Side-chain swaps in a minibinder against a MerR family protein

The target, a MerR family DNA-binding protein from Bacillaceae: MQRCLKETGMPLSKIKEYTELYAVGNTTFLQREEMLMQHKLEVQKKIEESVKHLEEINYKIAMYELQKEEVKKNPNYNCKCHGLEIKNVN

The starting minibinder, 93 residues long: MSLIEYLERELRELERRIERAKEAKQEVLEALQHPDTPSRRRYELYLRINKAFYKIVELYMQKSGVRRALILYKRREEEGEEEEGGRRRRRRR

Predicted starting complex, target first:
């Protein structure tokens, strides 16, 4: 229980609070559920940020994949990966 | 409208939809913070946040696809200019 909650990024103080409520028994069931719902919001926020960053990385990877074809054709190709600047002109 | 212009418009629309979905989610989060919110209402608000979360994830993945398409078509436009100046020496394979 504590190990699983820690792996989800729940703060140790919240894990302690949750564990203490759990030990009280069924009278704290709704309180424990609310704590997990609140933590779910924090995990979702982190996922949302990561998905935004994943989109940024996917874009950069796409740039490299297209530039690989130019490197194969022209060994002296000078790659400018910071933007969508593809100058494989010869 | 060119295909590139169409895709650029689609990209701007996706960015607007992402921001609107984030704003809608924020409004629900603020409603959850009201001390008078009944437990039944809180459950409904959590469901709405969950839907908004998945919508935002979906929109970012759609944005990834549109931006990839833009790279491909801009590359093809540049290749068309190069082939106009020189022909491929080989026929299809």
């Amino acid at each position: 229980m504590q190990r699983c909650l820690k792996e989800t990024g729940m703060p140790l103080s919240k894990i302690k609070e949750y564990t203490e409520l759990y030990a009280v028994g069924n009278t704290t069931f709704l309180q424990r559920e609310e704590m997990l719902m609140q933590h779910k919001l924090e995990v979702q926020k982190k996922i949302e940020e990561s998905v935004k960053h994943l989109e940024e990385i996917n874009y950069k990877i796409a740039m490299y994949e297209l530039q690989k074809e130019e490197v194969k054709k022209n060994p002296n190709y000078n790659c400018k990966c910071h933007g969508l600047e593809i100058k494989n002109v010869n | 409208m060119s295909l590139i212009e169409y895709l650029e418009r689609e990209l701007r629309e996706l960015e607007r939809r992402i921001e609107r979905a984030k704003e809608a989610k924020q409004e629900v989060l603020e409603a959850l913070q009201h001390p008078d919110t009944p437990s039944r209402r809180r459950y409904e608000l959590y469901l709405r946040i969950n839907k908004a979360f998945y919508k935002i994830v979906e929109l970012y993945m759609q944005k990834s696809g549109v931006r990839r398409a833009l790279i491909l078509y801009k590359r093809r436009e540049e290749e068309g200019e190069e082939e106009e100046g020189g022909r491929r020496r080989r026929r299809r394979r």

The site ran along a helical stretch of the target, where hydrophobic Met37, Leu41, Ile47 and Val51 lay among polar Glu34, Lys40, Gln44, Glu48 and Glu55. Farther along, target Tyr59, Ala62, Met63 and Leu66 formed a largely nonpolar patch. The binder laid its second helix along this surface, with Tyr46 near one end, Phe53 and Tyr60 in the middle, and Arg67 and Ile71 toward the other. Its first helix contributed Lys25 and Leu29.

All structures here were computed, so every effect on binding is a prediction rather than a measurement.

1. The first variant combined I49L, F53I, R75Y and E82A in the second helix, and predicted affinity decreased sharply. In the starting design, binder Ile49 had rested on target Leu41, Phe53 on target Gln44 and Ile47, and Arg75 on target Leu66, while Glu82 had no lasting partner. The variant could not be placed reliably on the target, so its contacts offered no explanation. The starting design remained the current lead.

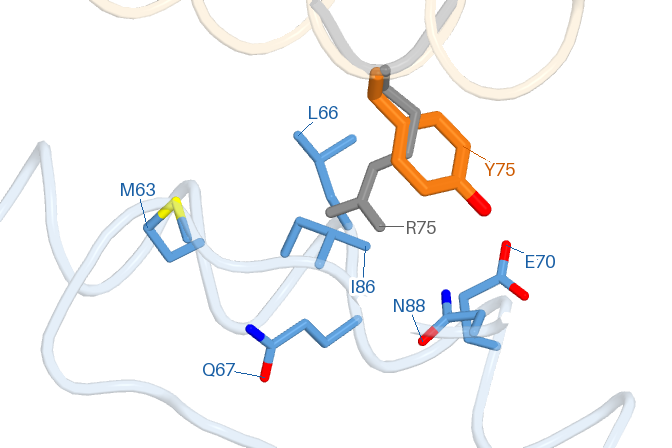
R75Y laid onto the earlier pose near target Met63, Leu66, Gln67 and Glu70, with the old side chain gray, the new one orange and target residues blue. Each close-up shows one of several predicted models, with close polar atoms joined by dashes; the text goes by what most predictions agree on, which may be fewer bonds.

2. With I71V alone, predicted affinity increased. Binder Val71 covered the same patch as the isoleucine had: target Tyr59, Ala62, Met63 and Leu66. Valine keeps the branched, nonpolar shape with one carbon fewer, so it may have fitted there more comfortably. This variant became the current lead.

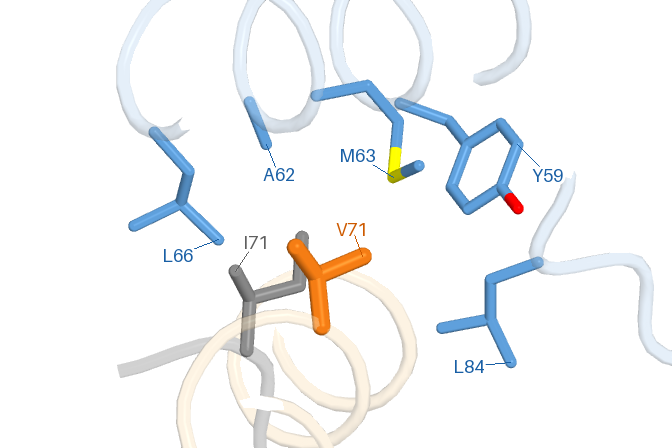
I71V among target Tyr59, Ala62, Met63 and Leu66.

3. A variant carrying E15D, Y46N, R67S and R68Q was predicted to bind more weakly. Binder Tyr46 had hydrogen-bonded to target Glu34 and Gln38 and touched Met37 and Leu41; the smaller asparagine kept only Met37. Binder Ser67 offered a hydrogen bond to target Glu55 in place of arginine's salt bridge and no longer reached Tyr59. Binder Gln68 met target Asn58, while position 15 stayed out of contact. The whole binder also shifted, so no single swap could be blamed, and none was kept.

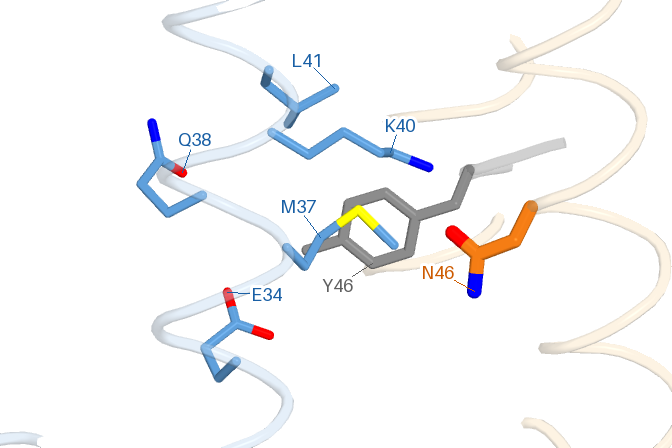
Y46N near target Glu34, Met37, Gln38 and Leu41.

4. For L11K, K22M, R67K and R75Y together, the predicted effect was strongly negative. Binder Arg67 and Arg75 had formed salt bridges with target Glu55 and Glu70, respectively. Binder Lys22 had sat near the like charge of target Lys52, and Leu11 had no regular partner. No dependable bound arrangement emerged, and the current lead stood. Both variants with this problem contained R75Y, which made that swap a suspect without isolating it.

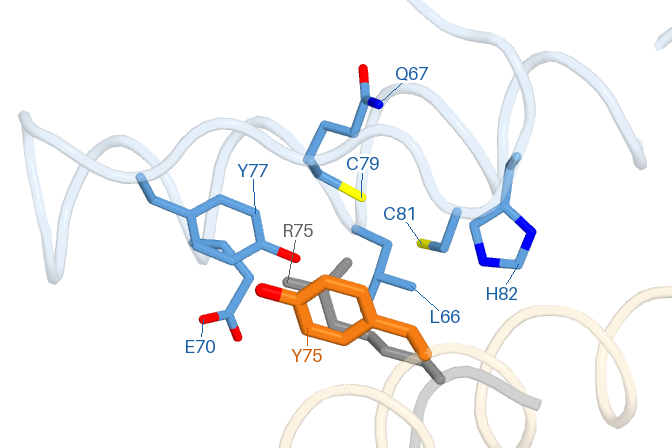
R75Y near target Leu66, Gln67 and Glu70.

5. The first-helix swaps L11F and K25R decreased predicted affinity. Binder Arg25 preserved lysine's salt bridge to target Glu48, and position 11 still made no steady contact. Elsewhere, binder Arg67 lost its packing against target Glu55. These small differences did not clearly explain the result, and the pair was dropped.

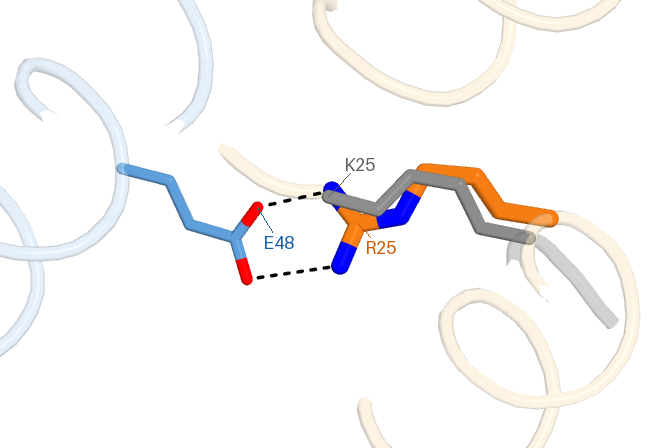
K25R beside target Glu48.

6. With L32W and N50D, the design was predicted to bind more tightly. Binder Leu32 had only grazed target Leu41, whereas the broad tryptophan ring lay against both Gln38 and Leu41. Binder Asp50 kept the hydrogen bond to target Gln44, and its negative charge added a salt bridge to target Lys40. Binder Tyr46 also moved its hydrogen bonding from target Glu34 and Gln38 to Lys40. Either added burial or charge pairing could have helped, and both swaps entered the current lead.

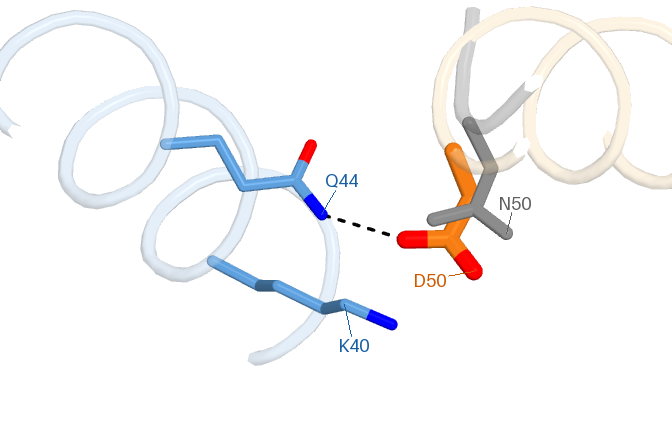
N50D beside target Lys40 and Gln44.

7. Pairing I56R with R67N brought a large decrease in predicted affinity. Binder Ile56 had packed against target Glu48. Arginine added a salt bridge there, but binder Lys25 lost its own, suggesting that one partner had simply displaced another. The shorter binder Asn67 only hydrogen-bonded to target Glu55 and lost Tyr59, and some packing on target Val51 and Ala62 disappeared too. Neither swap was retained.

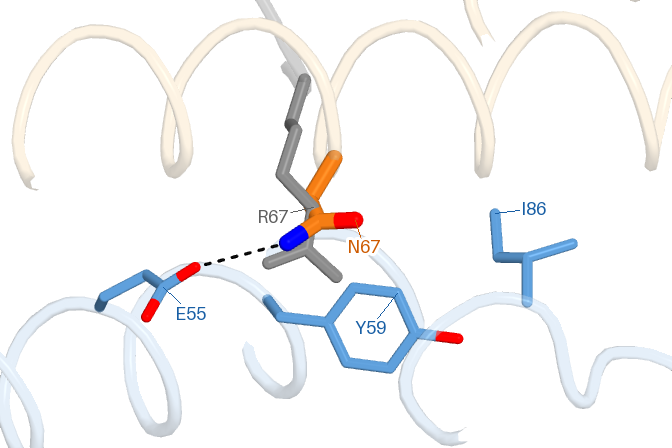
R67N near target Glu55 and Tyr59.

8. R42K and R67L left predicted affinity about the same. Binder Lys42 maintained the salt bridge to target Glu34. Binder Leu67 gave up the bridge to target Glu55 but lay against Asn58 and Tyr59, and the binder shifted position. Nonpolar packing and new contacts elsewhere may have offset the lost charge pair. The current lead was unchanged.

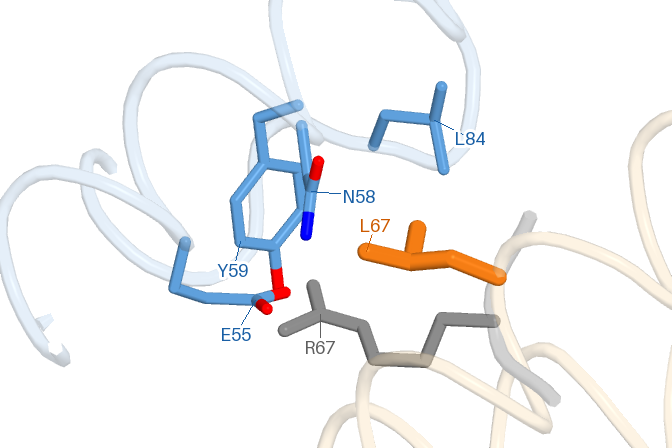
R67L near target Glu55, Asn58 and Tyr59.

9. The predicted effect of S39R with Y46F was positive. Binder Arg39 reached target Leu30, where serine had found no partner. Binder Phe46, lacking the hydroxyl, lost its hydrogen bond to target Lys40 but kept the ring against Met37, Lys40 and Leu41, so that bond appeared dispensable. Nearby, binder Tyr43 engaged target Glu33, and binder Trp32 touched target Glu34. The gain may have come from wider coverage of this end of the site. Both swaps were carried forward.

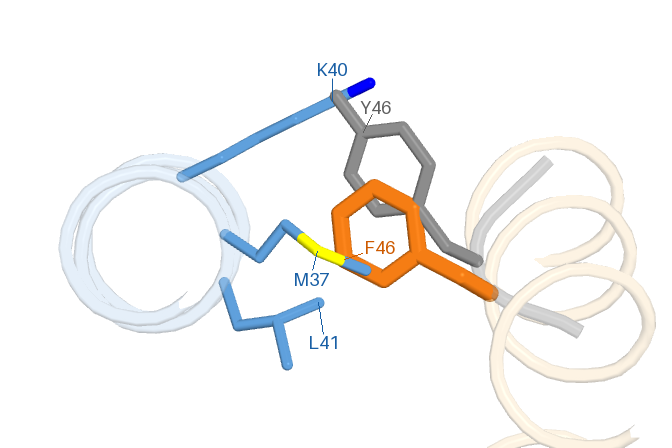
Y46F beside target Met37, Lys40 and Leu41.

10. The variant with R42N, F53L, Y60F and R67K was predicted to bind much more weakly. Neutral binder Asn42 lost the salt bridge to target Glu34, and the recently gained contacts of binder Trp32 and Tyr43 vanished. Binder Leu53, Phe60 and Lys67 all kept their predecessors' partners, with Phe60 adding target Glu55. The end of the interface may have loosened, or leucine may have covered target Gln44, Ile47 and Glu48 less fully than a ring. The set was discarded.

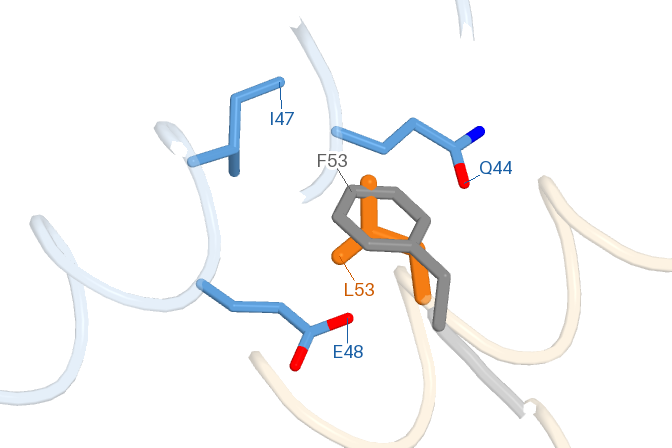
F53L beside target Gln44, Ile47 and Glu48.

11. On its own, L72F had an essentially neutral predicted effect. Neither leucine nor phenylalanine at this second-helix position made steady contact with the target, which probably left the extra bulk with nothing to contribute. The current lead kept Leu72.

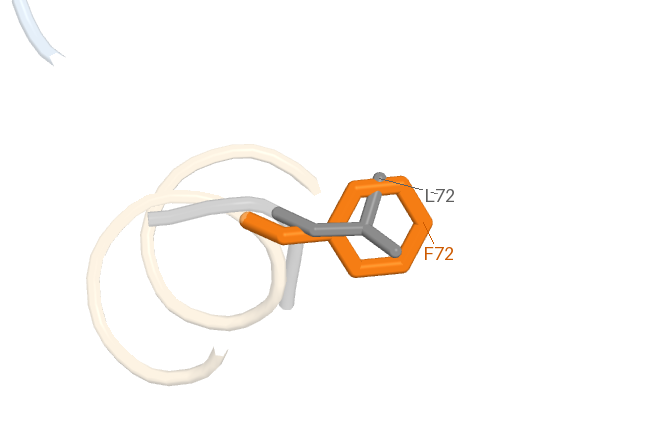
L72F, with no target residue close enough to be drawn.

12. Next came Y60M and K63R, and predicted affinity hardly moved. Binder Met60 rested on target Val51 and Lys52 as tyrosine had, suggesting that a flexible nonpolar chain could stand in for the ring. Binder Arg63 retained the salt bridge to target Glu55 without lysine's packing. Other contacts came and went, and the variant was not adopted.

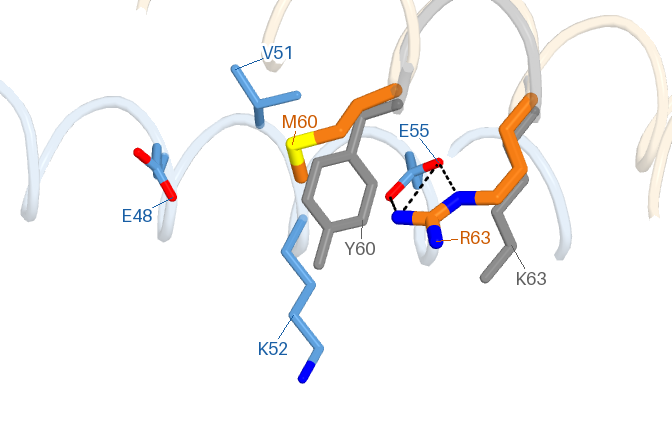
Y60M and K63R near target Val51, Lys52 and Glu55.

13. R67N combined with K74R had a negative predicted effect. Binder Asn67 still touched target Tyr59, but its link to target Glu55 fell from a salt bridge with packing to a hydrogen bond. Binder Arg74 lost lysine's contact with target Leu84. A short polar residue at binder position 67 again looked unfavorable, although it had never been tried alone. The current lead stayed in place.

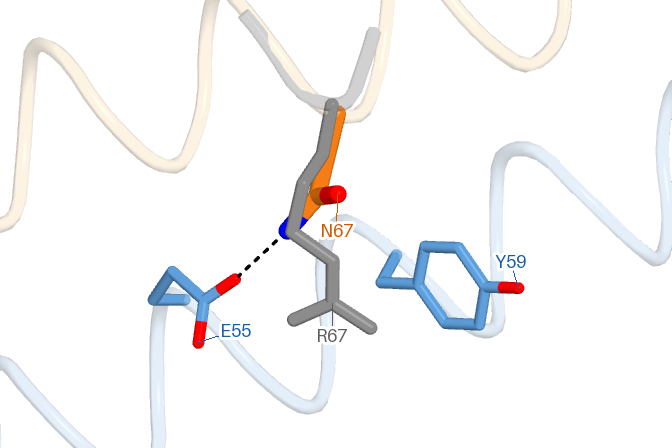
R67N beside target Glu55 and Tyr59.

14. With L29I, F46N, K55E and L72F, predicted affinity increased. Binder Ile29 settled against target Leu41, which leucine had only brushed. Binder Asn46 gave up the ring's contact with that leucine but kept target Met37 and hydrogen-bonded to Lys40. Binder Phe72 now reached target Leu66, while binder position 55 had no steady partner with either charge. Binder Lys25 gained a hydrogen bond to target Gln44, though Trp32 and Arg39 of the binder lost some packing. Asn46 had appeared in a variant predicted to be weaker, and Phe72 alone had been neutral, so their value may have depended on their neighbors. All four swaps joined the current lead.

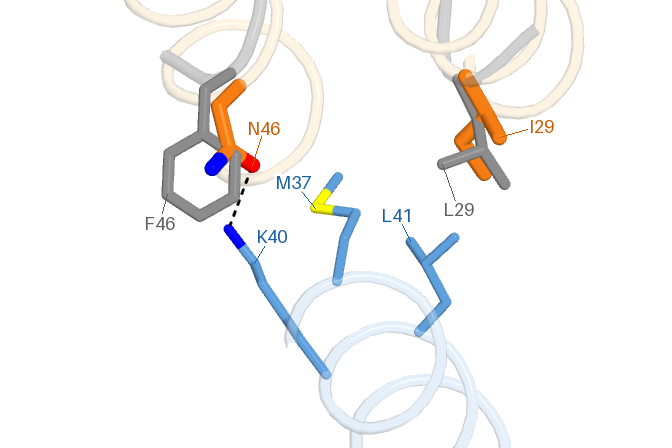
F46N and L29I near target Met37, Lys40 and Leu41, with the old binder laid onto the new pose.

15. K63R by itself made no appreciable difference to predicted affinity. Binder Lys63 had leaned on target Glu55, and arginine added a salt bridge, while binder Lys22 came near the like charge of target Lys52. An extra bridge may have been worth little at a glutamate already paired with binder Arg67. Lys63 was retained.

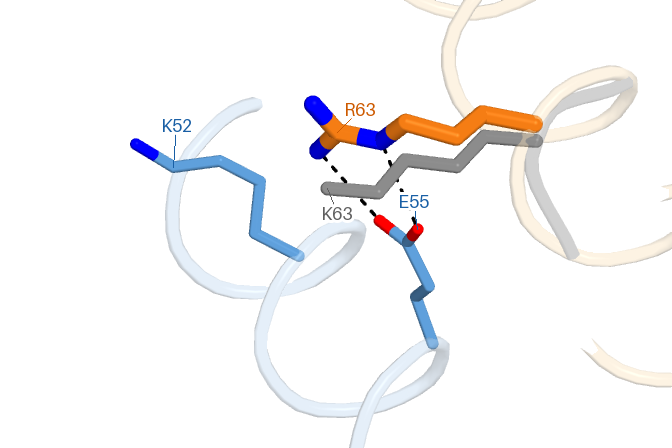
K63R near target Lys52 and Glu55.

16. D50H, R68N, V71Q and F72M together decreased predicted affinity steeply. Binder His50 hydrogen-bonded to target Lys40 but lost aspartate's salt bridge and its bond to target Gln44. Binder position 68 moved from target Ala62 to Tyr59, and binder Gln71 lost target Ala62 and Leu66, although Met72 still touched the latter. The binder shifted, and its Lys25 and Ile56 lost contacts with target Glu48. Removing a charge pair while putting a polar amide on a nonpolar patch plausibly contributed. The variant was set aside.

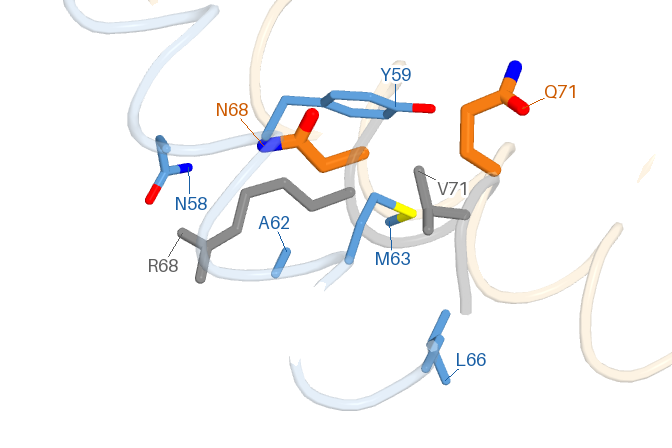
V71Q and R68N near target Tyr59, Ala62, Met63 and Leu66.

17. Y60M and K63R returned on the newer lead, and the predicted effect was again neutral. Binder Met60 preserved the contacts with target Val51 and Lys52. Binder Arg63 gained a salt bridge to target Glu55 as binder Arg67 lost its own, apparently an even exchange. The current lead was kept.

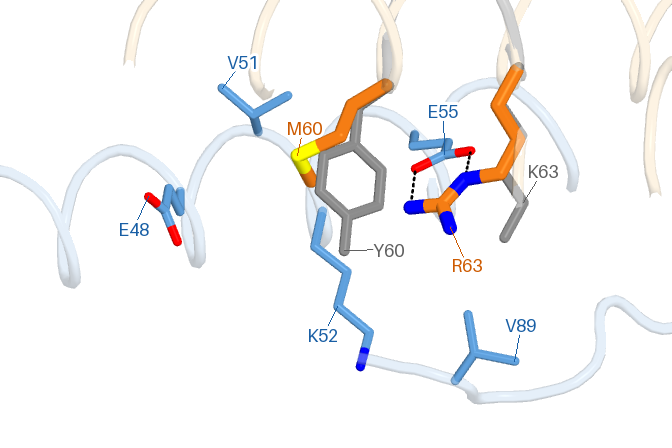
Y60M and K63R near target Val51, Lys52 and Glu55, with the old binder laid onto the new pose.

The best design was variant 14, which was predicted to bind far more tightly than the start. It carried L29I, L32W, S39R, Y46N, N50D, K55E, I71V and L72F.

Its sequence: MSLIEYLERELRELERRIERAKEAKQEVIEAWQHPDTPRRRRYELNLRIDKAFYEIVELYMQKSGVRRALVFYKRREEEGEEEEGGRRRRRRR

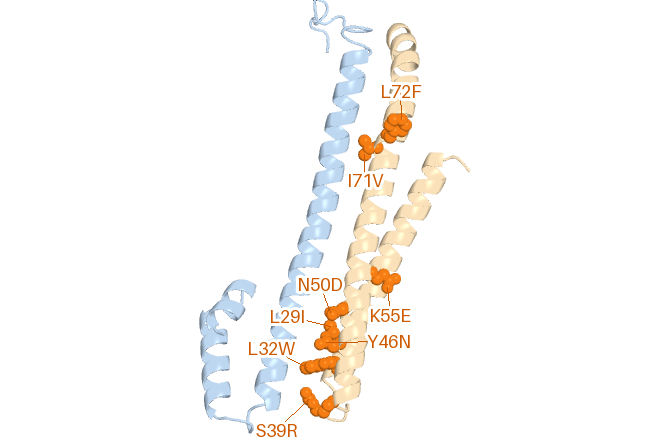
The final complex, with the target pale blue, the binder pale orange and side chains that differ from the start as orange spheres.

For this target, the predictions favored a nonpolar strip bordered by complementary charges. In the middle, binder Phe53, Ile56, Val57 and Tyr60 covered the surface around target Ile47 and Val51, with methionine tolerated at position 60. The patch from target Tyr59 to Leu66 suited a compact hydrophobic residue at binder position 71, where valine gave the only gain traced to a single swap. At the opposite end, binder Ile29 and Trp32 supplied nonpolar cover for target Leu41 and Met37, and binder position 46 could hold a ring or an amide, depending on context.

Around that strip, the predictions favored an acidic binder Asp50 facing target Lys40 and Gln44. They also favored long basic side chains facing the target's glutamates: binder Arg39 and Arg42 at Glu33, Lys25 at Glu48, and Arg67 at Glu55. Further salt bridges to glutamates that already had partners brought no predicted gain. The changes to avoid, all inferred from combined swaps, were short polar residues at binder positions 42 and 67, a polar residue at 71, loss of the charge at 50 or the ring at 53, and tyrosine at 75.